# Interface edits in a minibinder against an antitoxin

The target is the antitoxin component of a toxin-antitoxin system.

Target sequence: MYKKNRNIIQFAYDIEECINEVIEEVNGIEYVEFAADKKLIGYVERQLEKIGEAITQIQKLDKNILLQSYNEISYWENIKGMRNRLIHEYWGTSIEMVYEVSLYELEELLEYIKQVRNNVINTN

Starting binder sequence: PITVFELYDALGEPGREVILAYAQARALSRRGASLPREALDRYIEQAERLLAEASDPRVRAALRAHIALFRSQR

Computed backbone of the complex, before any changes:
């Protein structure tokens, strides 16, 4: 197995860990409760940032591997750029968007990332 | 699937309430609860109005999924 492929596998595991930690902390929590918990908000924001950083690293190692799992570049660019989007939110909806990403997108992202990891493993 | 970011871009402020309601409905569902029926009826109506004006197929598909979840919990 190439060093590149081992590094992709590790970044994928890092993303899976971040996702699972967020899901564990946010599932079953209503928005009013989430919005009142500054520590939880900061923790989730940090995990989303780490996910975007790991996506960037995977793309640097293999520009096409993410597309093999989900074939829409705009999706991956949006996941990668989450932090910048949250900083520039026009309507002041950044906390709502953090909550919504956690409950709307992360389960599907988890499955796509598992596919990336499995695809790299199976080709070696 | 369409991201939350893309959905916000397409729907703007009018979509804000429906997008948040969907996330809350999912959170409540995971513990066996749901939004009040009257709230679900309002969100369905709001989502249907947004759907009537949407032209992007991915946005339309997302709005249909929102409506379907709200109806399933009603």
């Amino acid at each position: 197995m190439y060093k590149k492929n081992r590094n992709i596998i590790q970044f994928a595991y890092d993303i899976e860990e971040c996702i699972n930690e967020v899901i564990e902390e946010v599932n079953g929590i209503e928005y009013v409760e989430f919005a009142a918990d500054k520590k939880l908000i900061g923790y989730v924001e940090r995990q989303l940032e780490k996910i975007g950083e790991a996506i960037t690293q995977i793309q640097k190692l293999d520009k096409n591997i993410l597309l093999q799992s989900y074939n829409e570049i705009s999706y991956w660019e949006n996941i990668k750029g989450m932090r910048n989007r949250l900083i520039h939110e026009y309507w002041g909806t950044s906390i709502e968007m953090v909550y919504e990403v956690s409950l709307y997108e992360l389960e599907e992202l988890l499955e796509y990332i598992k596919q990336v990891r499995n695809n790299v493993i199976n080709t070696n | 699937p369409i991201t939350v970011f893309e959905l916000y871009d397409a729907l703007g402020e009018p979509g804000r309430e429906v997008i948040l309601a969907y996330a809350q409905a999912r959170a409540l569902s995971r513990r066996g609860a749901s939004l009040p029926r009257e709230a679900l009826d309002r969100y369905i109506e709001q989502a249907e109005r947004l759907l009537a004006e949407a032209s992007d197929p991915r946005v339309r598909a997302a709005l249909r999924a929102h409506i379907a979840l709200f109806r399933s919990q009603r």

All structures and effects on binding described here are computed, and none has been tested experimentally.

## p.Thr3Asp/p.Asp9Lys

The p.Thr3Asp/p.Asp9Lys variant, set against the current lead (initially the starting design), is predicted to be a much weaker binder. In the binder's N-terminal loop, Thr3 hydrogen-bonds to target Asn78 and touches Tyr75 and Glu105, while binder Asp9 in helix 1 pairs with target Arg85. The variant has no reliable pose, possibly because both edits bring like charges together.

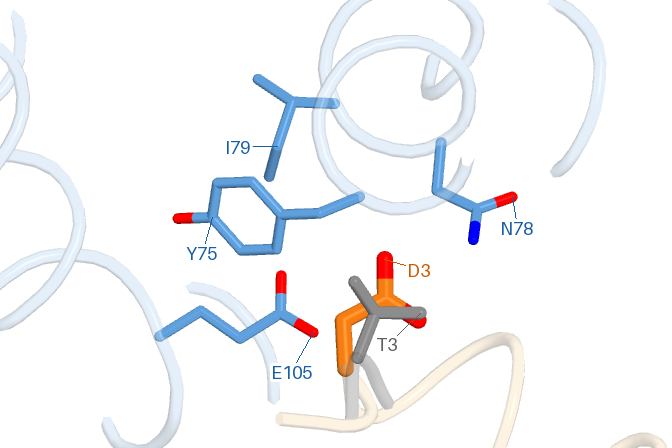
Binder p.Thr3Asp overlaid on the lead's pose, with the old side chain gray, the new one orange, and target Tyr75, Asn78, Ile79 and Glu105 blue. These views use one predicted model apiece and draw its polar contacts as dashes; the description keeps to bonds found in a majority of the models.

## p.Glu6Asp/p.Leu20Arg

Our model estimates that p.Glu6Asp/p.Leu20Arg greatly diminishes binding. Binder Glu6 in helix 1 hydrogen-bonds to target Asn78, and binder Leu20 in helix 2 lies among target Tyr31, Glu96, Tyr99 and Glu100. The variant's placement is uncertain. Aspartate may be too short for the bond, and arginine may fit poorly against the tyrosines despite the nearby acids.

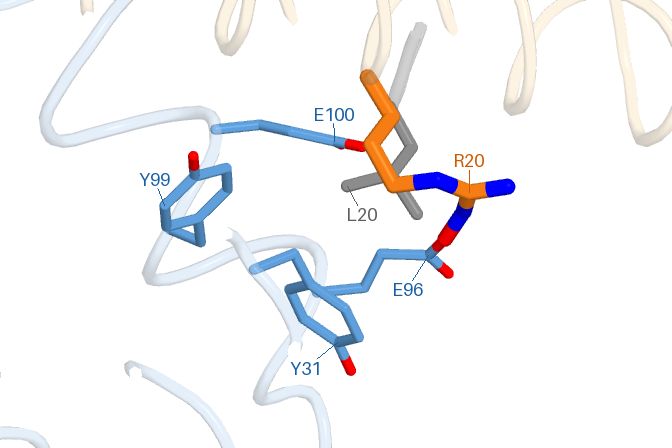
Binder p.Leu20Arg with target Tyr31, Glu96, Tyr99 and Glu100.

## p.Val4Leu/p.Ile19Val

Status of p.Val4Leu/p.Ile19Val: predicted affinity is sharply diminished versus the current lead. Binder Val4 in helix 1 nestles against target Val101, Tyr104 and Glu105, and binder Ile19 in helix 2 meets target Glu100. Both edits preserve hydrophobicity, yet no dependable complex emerges, suggesting that size or branching matters at one or both sites.

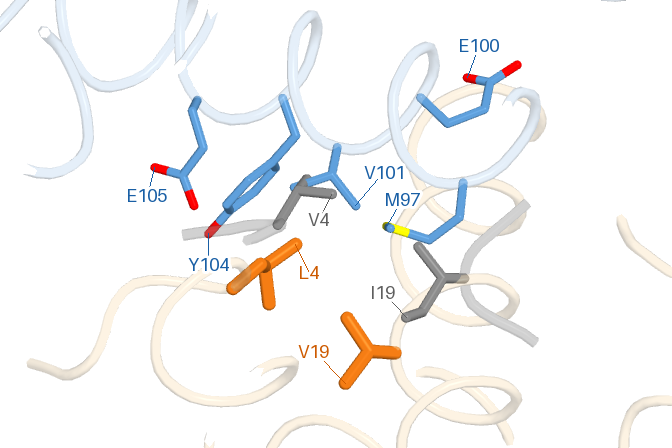
Binder p.Val4Leu/p.Ile19Val with target Glu100, Val101, Tyr104 and Glu105.

## p.Glu13Phe/p.Ile19Tyr

Set against the current lead, p.Glu13Phe/p.Ile19Tyr is expected to bind far more weakly. In helix 2, binder Glu13 contacts target Trp91 and binder Ile19 contacts target Glu100. The two aromatic rings may be too bulky, but the variant cannot be placed well enough to tell.

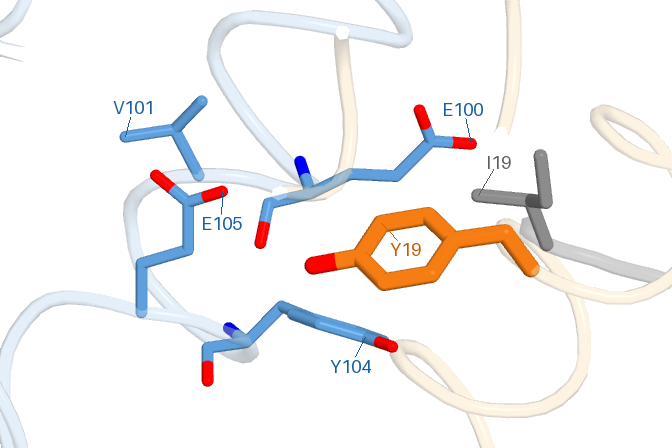
Binder p.Ile19Tyr overlaid on the lead's pose, with target Glu100, Val101, Tyr104 and Glu105.

## p.Tyr8Thr/p.Ala27Gln

Our model estimates that p.Tyr8Thr/p.Ala27Gln diminishes binding. Binder Tyr8 in helix 1 covers target Met97 and hydrogen-bonds to Glu100, whereas threonine only grazes Met97. In helix 2, binder Gln27 keeps alanine's contact with target Leu103 and adds hydrogen bonds to the backbone of target Val26 and Ile29. Binder Arg16 also gains a salt bridge to target Glu100. These gains apparently cannot offset the missing ring and the contacts that binder Thr3 and Val4 lose with target Asn78 and Val101.

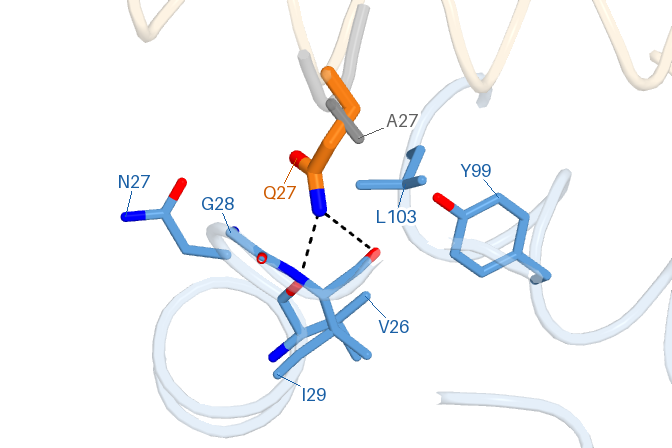
Binder p.Ala27Gln with target Val26, Gly28, Ile29 and Leu103.

## p.Phe5Ile/p.Ile19Val

Status of p.Phe5Ile/p.Ile19Val: computed affinity falls far below that of the current lead. Binder Phe5 in helix 1 spans target Met82, Arg85, Leu86, Met97 and Val101, of which isoleucine reaches only Arg85 and Met97. Binder Val19 still touches target Glu100, while binder Thr3 loses its hydrogen bond to target Asn78. Underfilling of the largely hydrophobic patch is a plausible cause, although neither edit is tested alone.

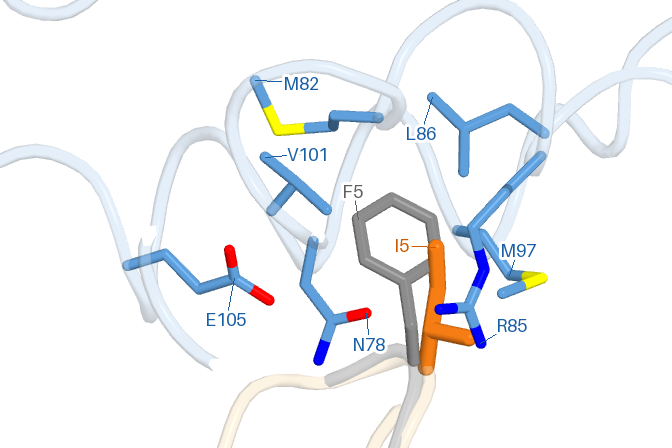
Binder p.Phe5Ile with target Met82, Arg85, Leu86, Met97 and Val101.

## p.Tyr8Ile/p.Leu20Arg

The p.Tyr8Ile/p.Leu20Arg variant is predicted to be a far weaker binder than the current lead. Isoleucine cannot reproduce the hydrogen bond from binder Tyr8 to target Glu100, and arginine introduces charge where binder Leu20 meets target Tyr31 and Tyr99. Neither variant containing Arg20 docks convincingly, which casts suspicion on that edit without isolating it.

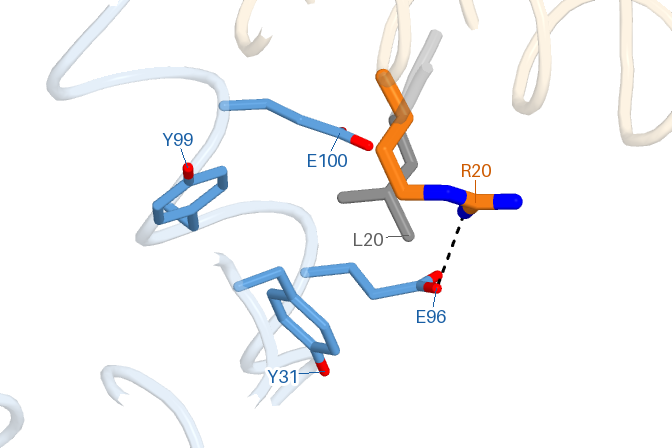
Binder p.Leu20Arg beside target Tyr31, Glu96, Tyr99 and Glu100.

## p.Val4Met/p.Tyr8Leu

Our model estimates that p.Val4Met/p.Tyr8Leu severely weakens binding. The compact binder Val4, next to target Val101 and Tyr104, becomes long and flexible, and binder Tyr8 loses the ring and hydroxyl it presents to target Met97 and Glu100. Either change could unseat helix 1, but the new contacts remain unresolved.

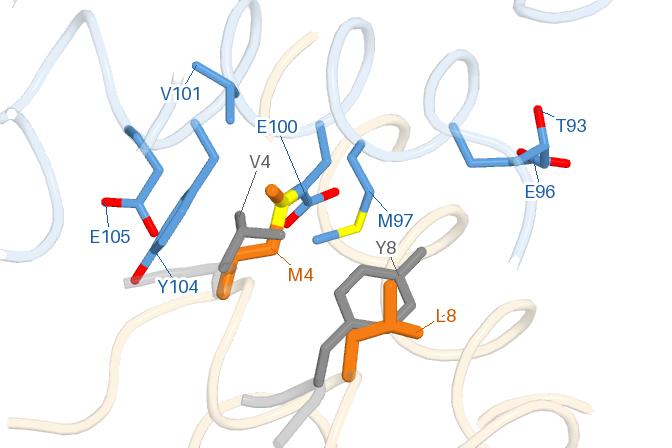
Binder p.Val4Met/p.Tyr8Leu with target Met97, Glu100, Val101 and Tyr104.

## p.Arg26Lys/p.His66Ile

Status of p.Arg26Lys/p.His66Ile: predicted affinity is greatly improved, and the variant becomes the current lead. In helix 2, binder Lys26 retains arginine's salt bridge to target Glu107 and hydrogen bond to the Leu103 backbone, and also rests against Leu103. In helix 4, binder Ile66 gives up histidine's contact with target Tyr104 and finds no lasting partner on the target.

Target Tyr104 instead gains a backbone hydrogen bond with binder Ile2 and packing from binder Leu7, while binder Thr3 and Glu6 lose their hydrogen bonds to target Asn78, and binder Tyr8 its bond to target Glu100. Closer seating around target Leu103 and Tyr104 may explain the gain, which cannot be assigned to either edit. Both are carried forward.

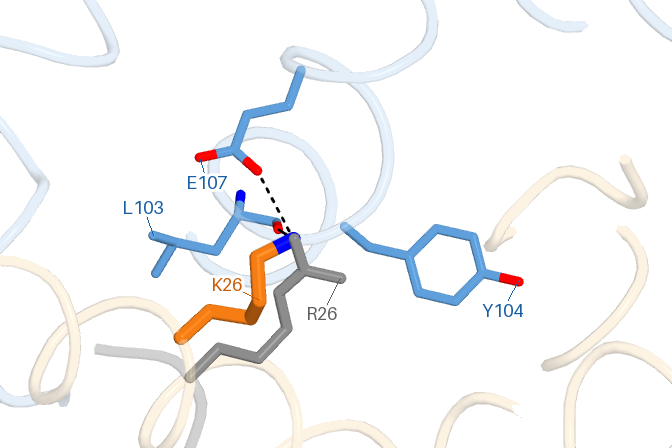
Binder p.Arg26Lys with target Leu103, Tyr104 and Glu107.

## p.Phe5Arg/p.Ala23Val

The p.Phe5Arg/p.Ala23Val variant, set against the current lead, is modeled as a much weaker binder. Replacing binder Phe5 would put a positive charge among hydrophobic target residues and beside target Arg85. In helix 2, binder Ala23 sits against target Tyr99, Glu100 and Leu103, where valine may lack room. No trustworthy pose is available to separate these explanations.

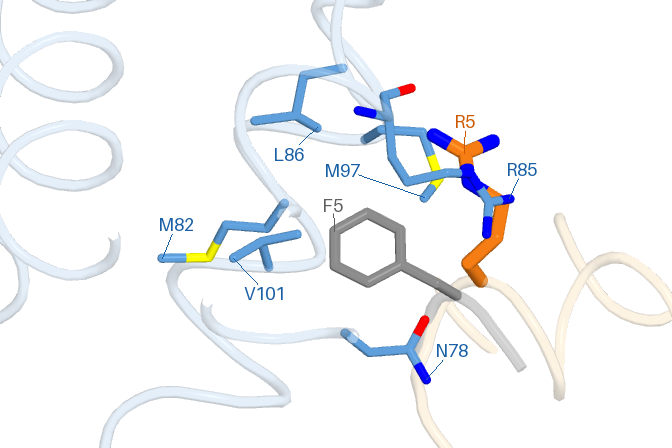
Binder p.Phe5Arg overlaid on the lead's pose, with target Met82, Arg85, Leu86 and Met97.

## p.Ala23Leu/p.Arg30His

Our model estimates that p.Ala23Leu/p.Arg30His strongly diminishes binding. Binder Arg30 in helix 2 touches target Asn27 and pairs with Glu107, a salt bridge that the shorter, mostly neutral histidine is unlikely to keep. Leucine in place of binder Ala23 may also push the helix away, though the bound arrangement is uncertain.

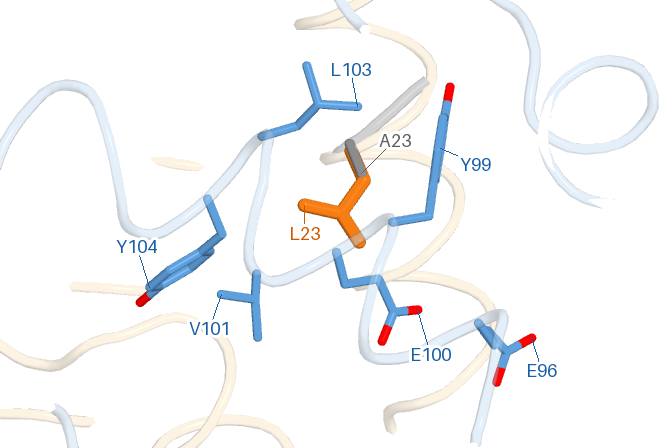
Binder p.Ala23Leu overlaid on the lead's pose, with target Tyr99, Glu100 and Leu103.

## p.Gln24Leu/p.Arg30Asn

Status of p.Gln24Leu/p.Arg30Asn: expected affinity is much lower than that of the current lead. Binder Gln24 in helix 2 lies against target Tyr31 and Tyr99, and leucine offers them no polar group. Asparagine removes the charge that binder Arg30 presents to target Glu107. Either loss might explain why the variant finds no well-defined position.

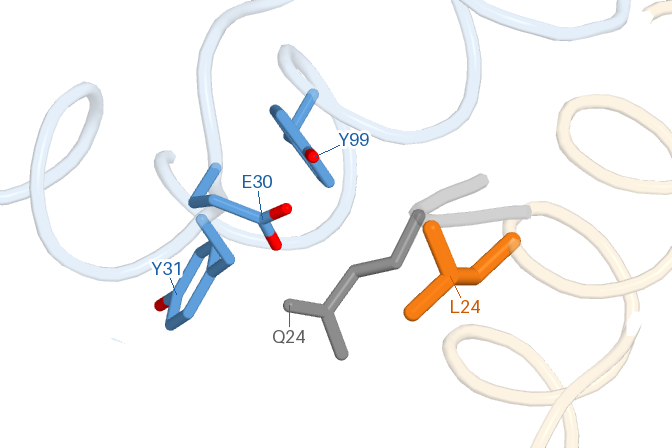
Binder p.Gln24Leu with target Glu30, Tyr31 and Tyr99.

## p.Val4Glu/p.Arg31Lys

Compared with the current lead, p.Val4Glu/p.Arg31Lys is predicted to bind far more weakly. Glutamate in place of binder Val4 would probably bury an acid near target Glu100 and Glu105. In helix 2, binder Arg31 bonds to the backbone of target Gly28 and pairs with Glu30; lysine keeps the charge but has less reach. The variant yields no credible complex.

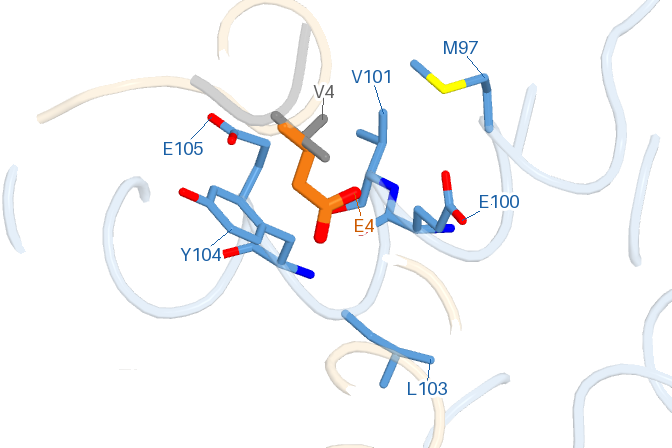
Binder p.Val4Glu overlaid on the lead's pose, with target Glu100, Val101, Tyr104 and Glu105.

## p.Val4Leu/p.Tyr8Trp

Our model estimates that p.Val4Leu/p.Tyr8Trp greatly reduces binding. Binder Leu4 keeps most of valine's contacts but no longer packs against target Glu105. Binder Tyr8, which in this lead hydrogen-bonds to target Glu96, becomes a tryptophan lying on target Ser94, Met97 and Val98. The binder shifts: its Phe5 and Arg16 gain contacts, but its Pro1 leaves target Glu108 and Tyr112, and its Ile2 loses the bond to target Tyr104. The added bulk seems to displace the N-terminal loop.

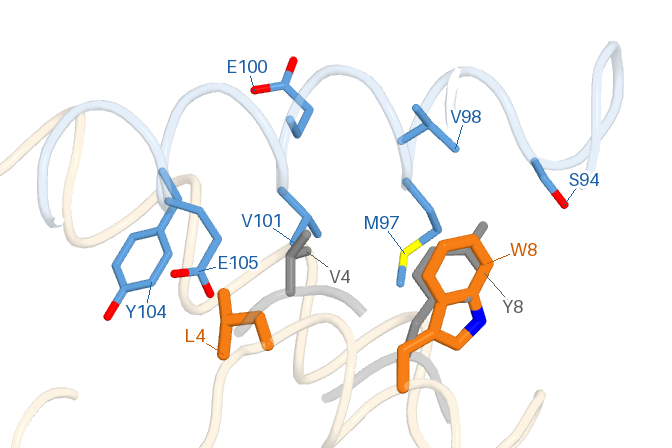
Binder p.Val4Leu/p.Tyr8Trp with target Ser94, Met97, Val98, Val101 and Tyr104.

## p.Tyr22Leu/p.Gln24Val

Status of p.Tyr22Leu/p.Gln24Val: modeled affinity drops steeply from the current lead. Binder Tyr22 in helix 2 leans on target Tyr104, and binder Gln24 on target Tyr31 and Tyr99. The variant cannot be positioned reliably, perhaps because leucine removes an aromatic pairing and the short, β-branched valine suits a helix poorly.

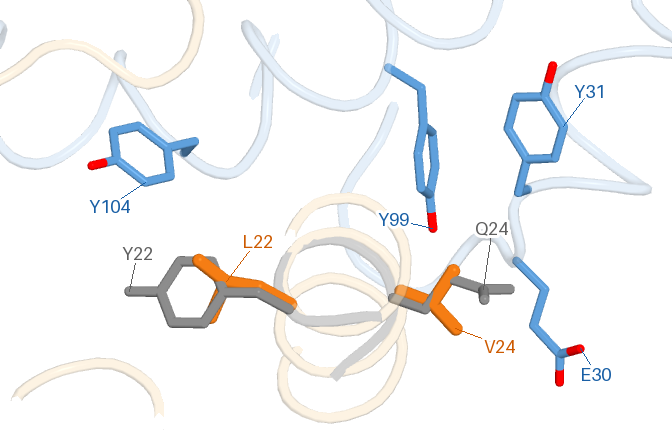
Binder p.Tyr22Leu/p.Gln24Val overlaid on the lead's pose, with target Tyr31, Tyr99 and Tyr104.

## p.Leu20Ile/p.Arg30Ala

The p.Leu20Ile/p.Arg30Ala variant, set against the current lead, is computed to be a much weaker binder. Isoleucine changes the shape that binder Leu20 presents to target Tyr31 and Tyr99, and alanine cannot replace the salt bridge from binder Arg30 to target Glu107. With the pose in doubt, their relative costs are unknown.

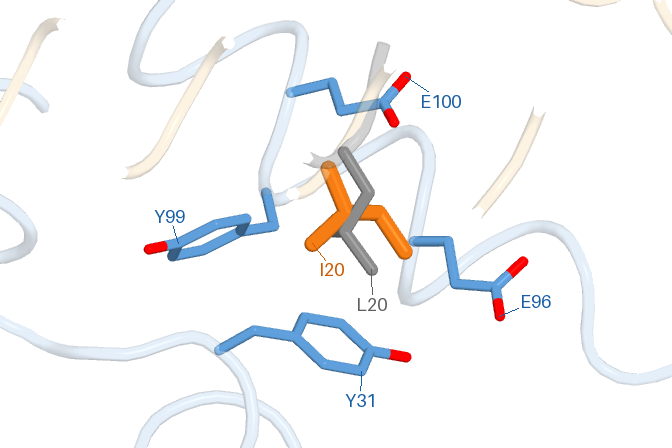
Binder p.Leu20Ile with target Tyr31, Glu96, Tyr99 and Glu100.

## p.Ile19His/p.Tyr22Leu

Our model estimates that p.Ile19His/p.Tyr22Leu sharply diminishes binding. A polar ring replaces binder Ile19 against target Glu100, and binder Tyr22 again loses its ring beside target Tyr104. No clear binding mode results, consistent with a need for the original packing at one or both positions.

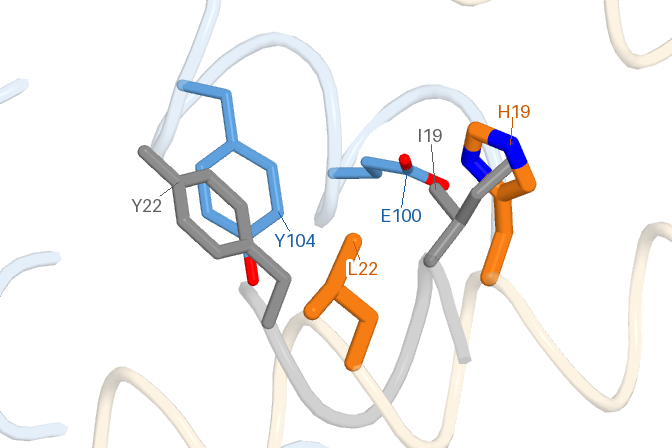
Binder p.Ile19His/p.Tyr22Leu with target Glu100 and Tyr104.

## p.Gln24Asn/p.Ile66Phe

Status of p.Gln24Asn/p.Ile66Phe: predicted affinity is improved over the current lead, and both edits are carried forward. Binder Asn24 trades glutamine's packing for hydrogen bonds to target Tyr99 and the Tyr31 backbone. Binder Phe66 reaches target Tyr104, which isoleucine does not steadily touch. The shorter amide and the added ring may both contribute.

Elsewhere, binder Pro1 gains contact with target Tyr75, and target Glu100 gains packing from binder Val4 and recovers its hydrogen bond with binder Tyr8. Binder Phe5 loses contact with target Val101, and binder Asp9 loses its salt bridge to target Arg85.

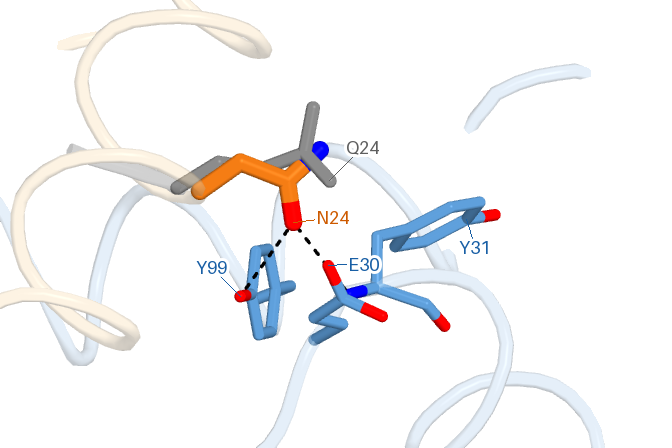
Binder p.Gln24Asn with target Glu30, Tyr31 and Tyr99.

## p.Tyr22Ile/p.Ala23Tyr

Set against the current lead, p.Tyr22Ile/p.Ala23Tyr is predicted to be a far weaker binder. Binder position 22 loses the ring that meets target Tyr104, while binder position 23 acquires one where a methyl group faces target Tyr99, Glu100 and Leu103. Crowding and lost packing are both plausible, as the variant settles into no convincing pose.

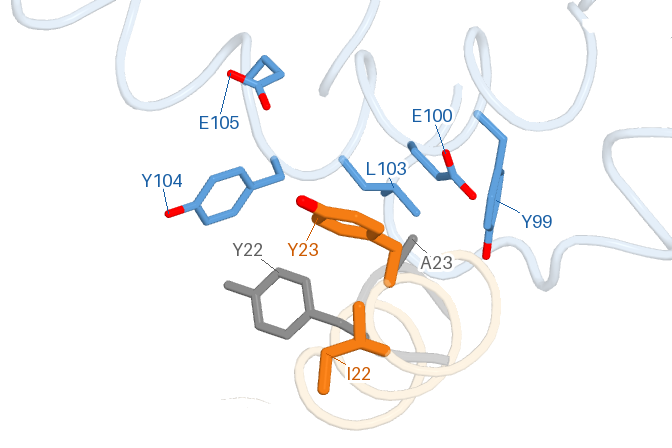
Binder p.Tyr22Ile/p.Ala23Tyr overlaid on the lead's pose, with target Tyr99, Glu100, Leu103 and Tyr104.

## Accumulated edits: p.Gln24Asn/p.Arg26Lys/p.His66Phe

The best design overall carries p.Gln24Asn/p.Arg26Lys/p.His66Phe, with position 66 having passed through isoleucine. It is predicted to bind far better than the starting design, and its interface is modeled with confidence.

Final binder sequence: PITVFELYDALGEPGREVILAYANAKALSRRGASLPREALDRYIEQAERLLAEASDPRVRAALRAFIALFRSQR

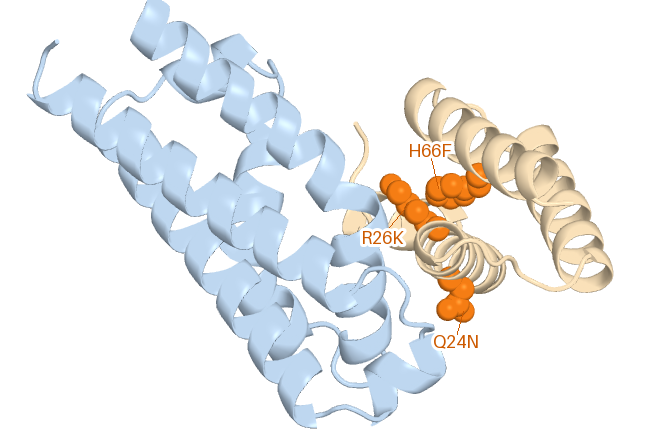
The whole final complex, with the target pale blue, the binder pale orange and the side chains that differ from the start as orange spheres.

## What the predictions favor

Because every variant changes two residues, preferences at single positions are inferences. Near the binder's N-terminus, the predictions favor closely fitted hydrophobic side chains: a compact Val4 against target Val101 and Tyr104, an aromatic Phe5 across target Met82, Leu86 and Met97, and a Tyr8 that both covers target Met97 and bonds to a nearby glutamate. Target Tyr104 appears central, since both improvements add contacts to it. In the best design, it is surrounded by binder Ile2, Val4, Leu7, Tyr22 and Phe66.

Along binder helix 2, the predictions favor keeping aliphatic Ile19 and Leu20 against target Glu100, an aromatic residue at 22 and small alanines at 23 and 27. Polar contacts complete this face, with binder Asn24 bonding to target Tyr31 and Tyr99, binder Lys26 and Arg30 pairing with target Glu107, and binder Arg31 reaching target Gly28 and Glu33. The hydrogen bonds to target Asn78 and the salt bridge to target Arg85 seem more dispensable, as improved designs lose them.

The predictions argue against charge at binder positions 4, 5 and 20, extra bulk at 4 and 23, removal of the rings at 5, 8 and 22, and loss of the positive charge at 30. Even conservative hydrophobic swaps at 4, 19 and 20 occur only in variants predicted to bind much more weakly, so this target appears to select for side-chain shape as well as hydrophobicity.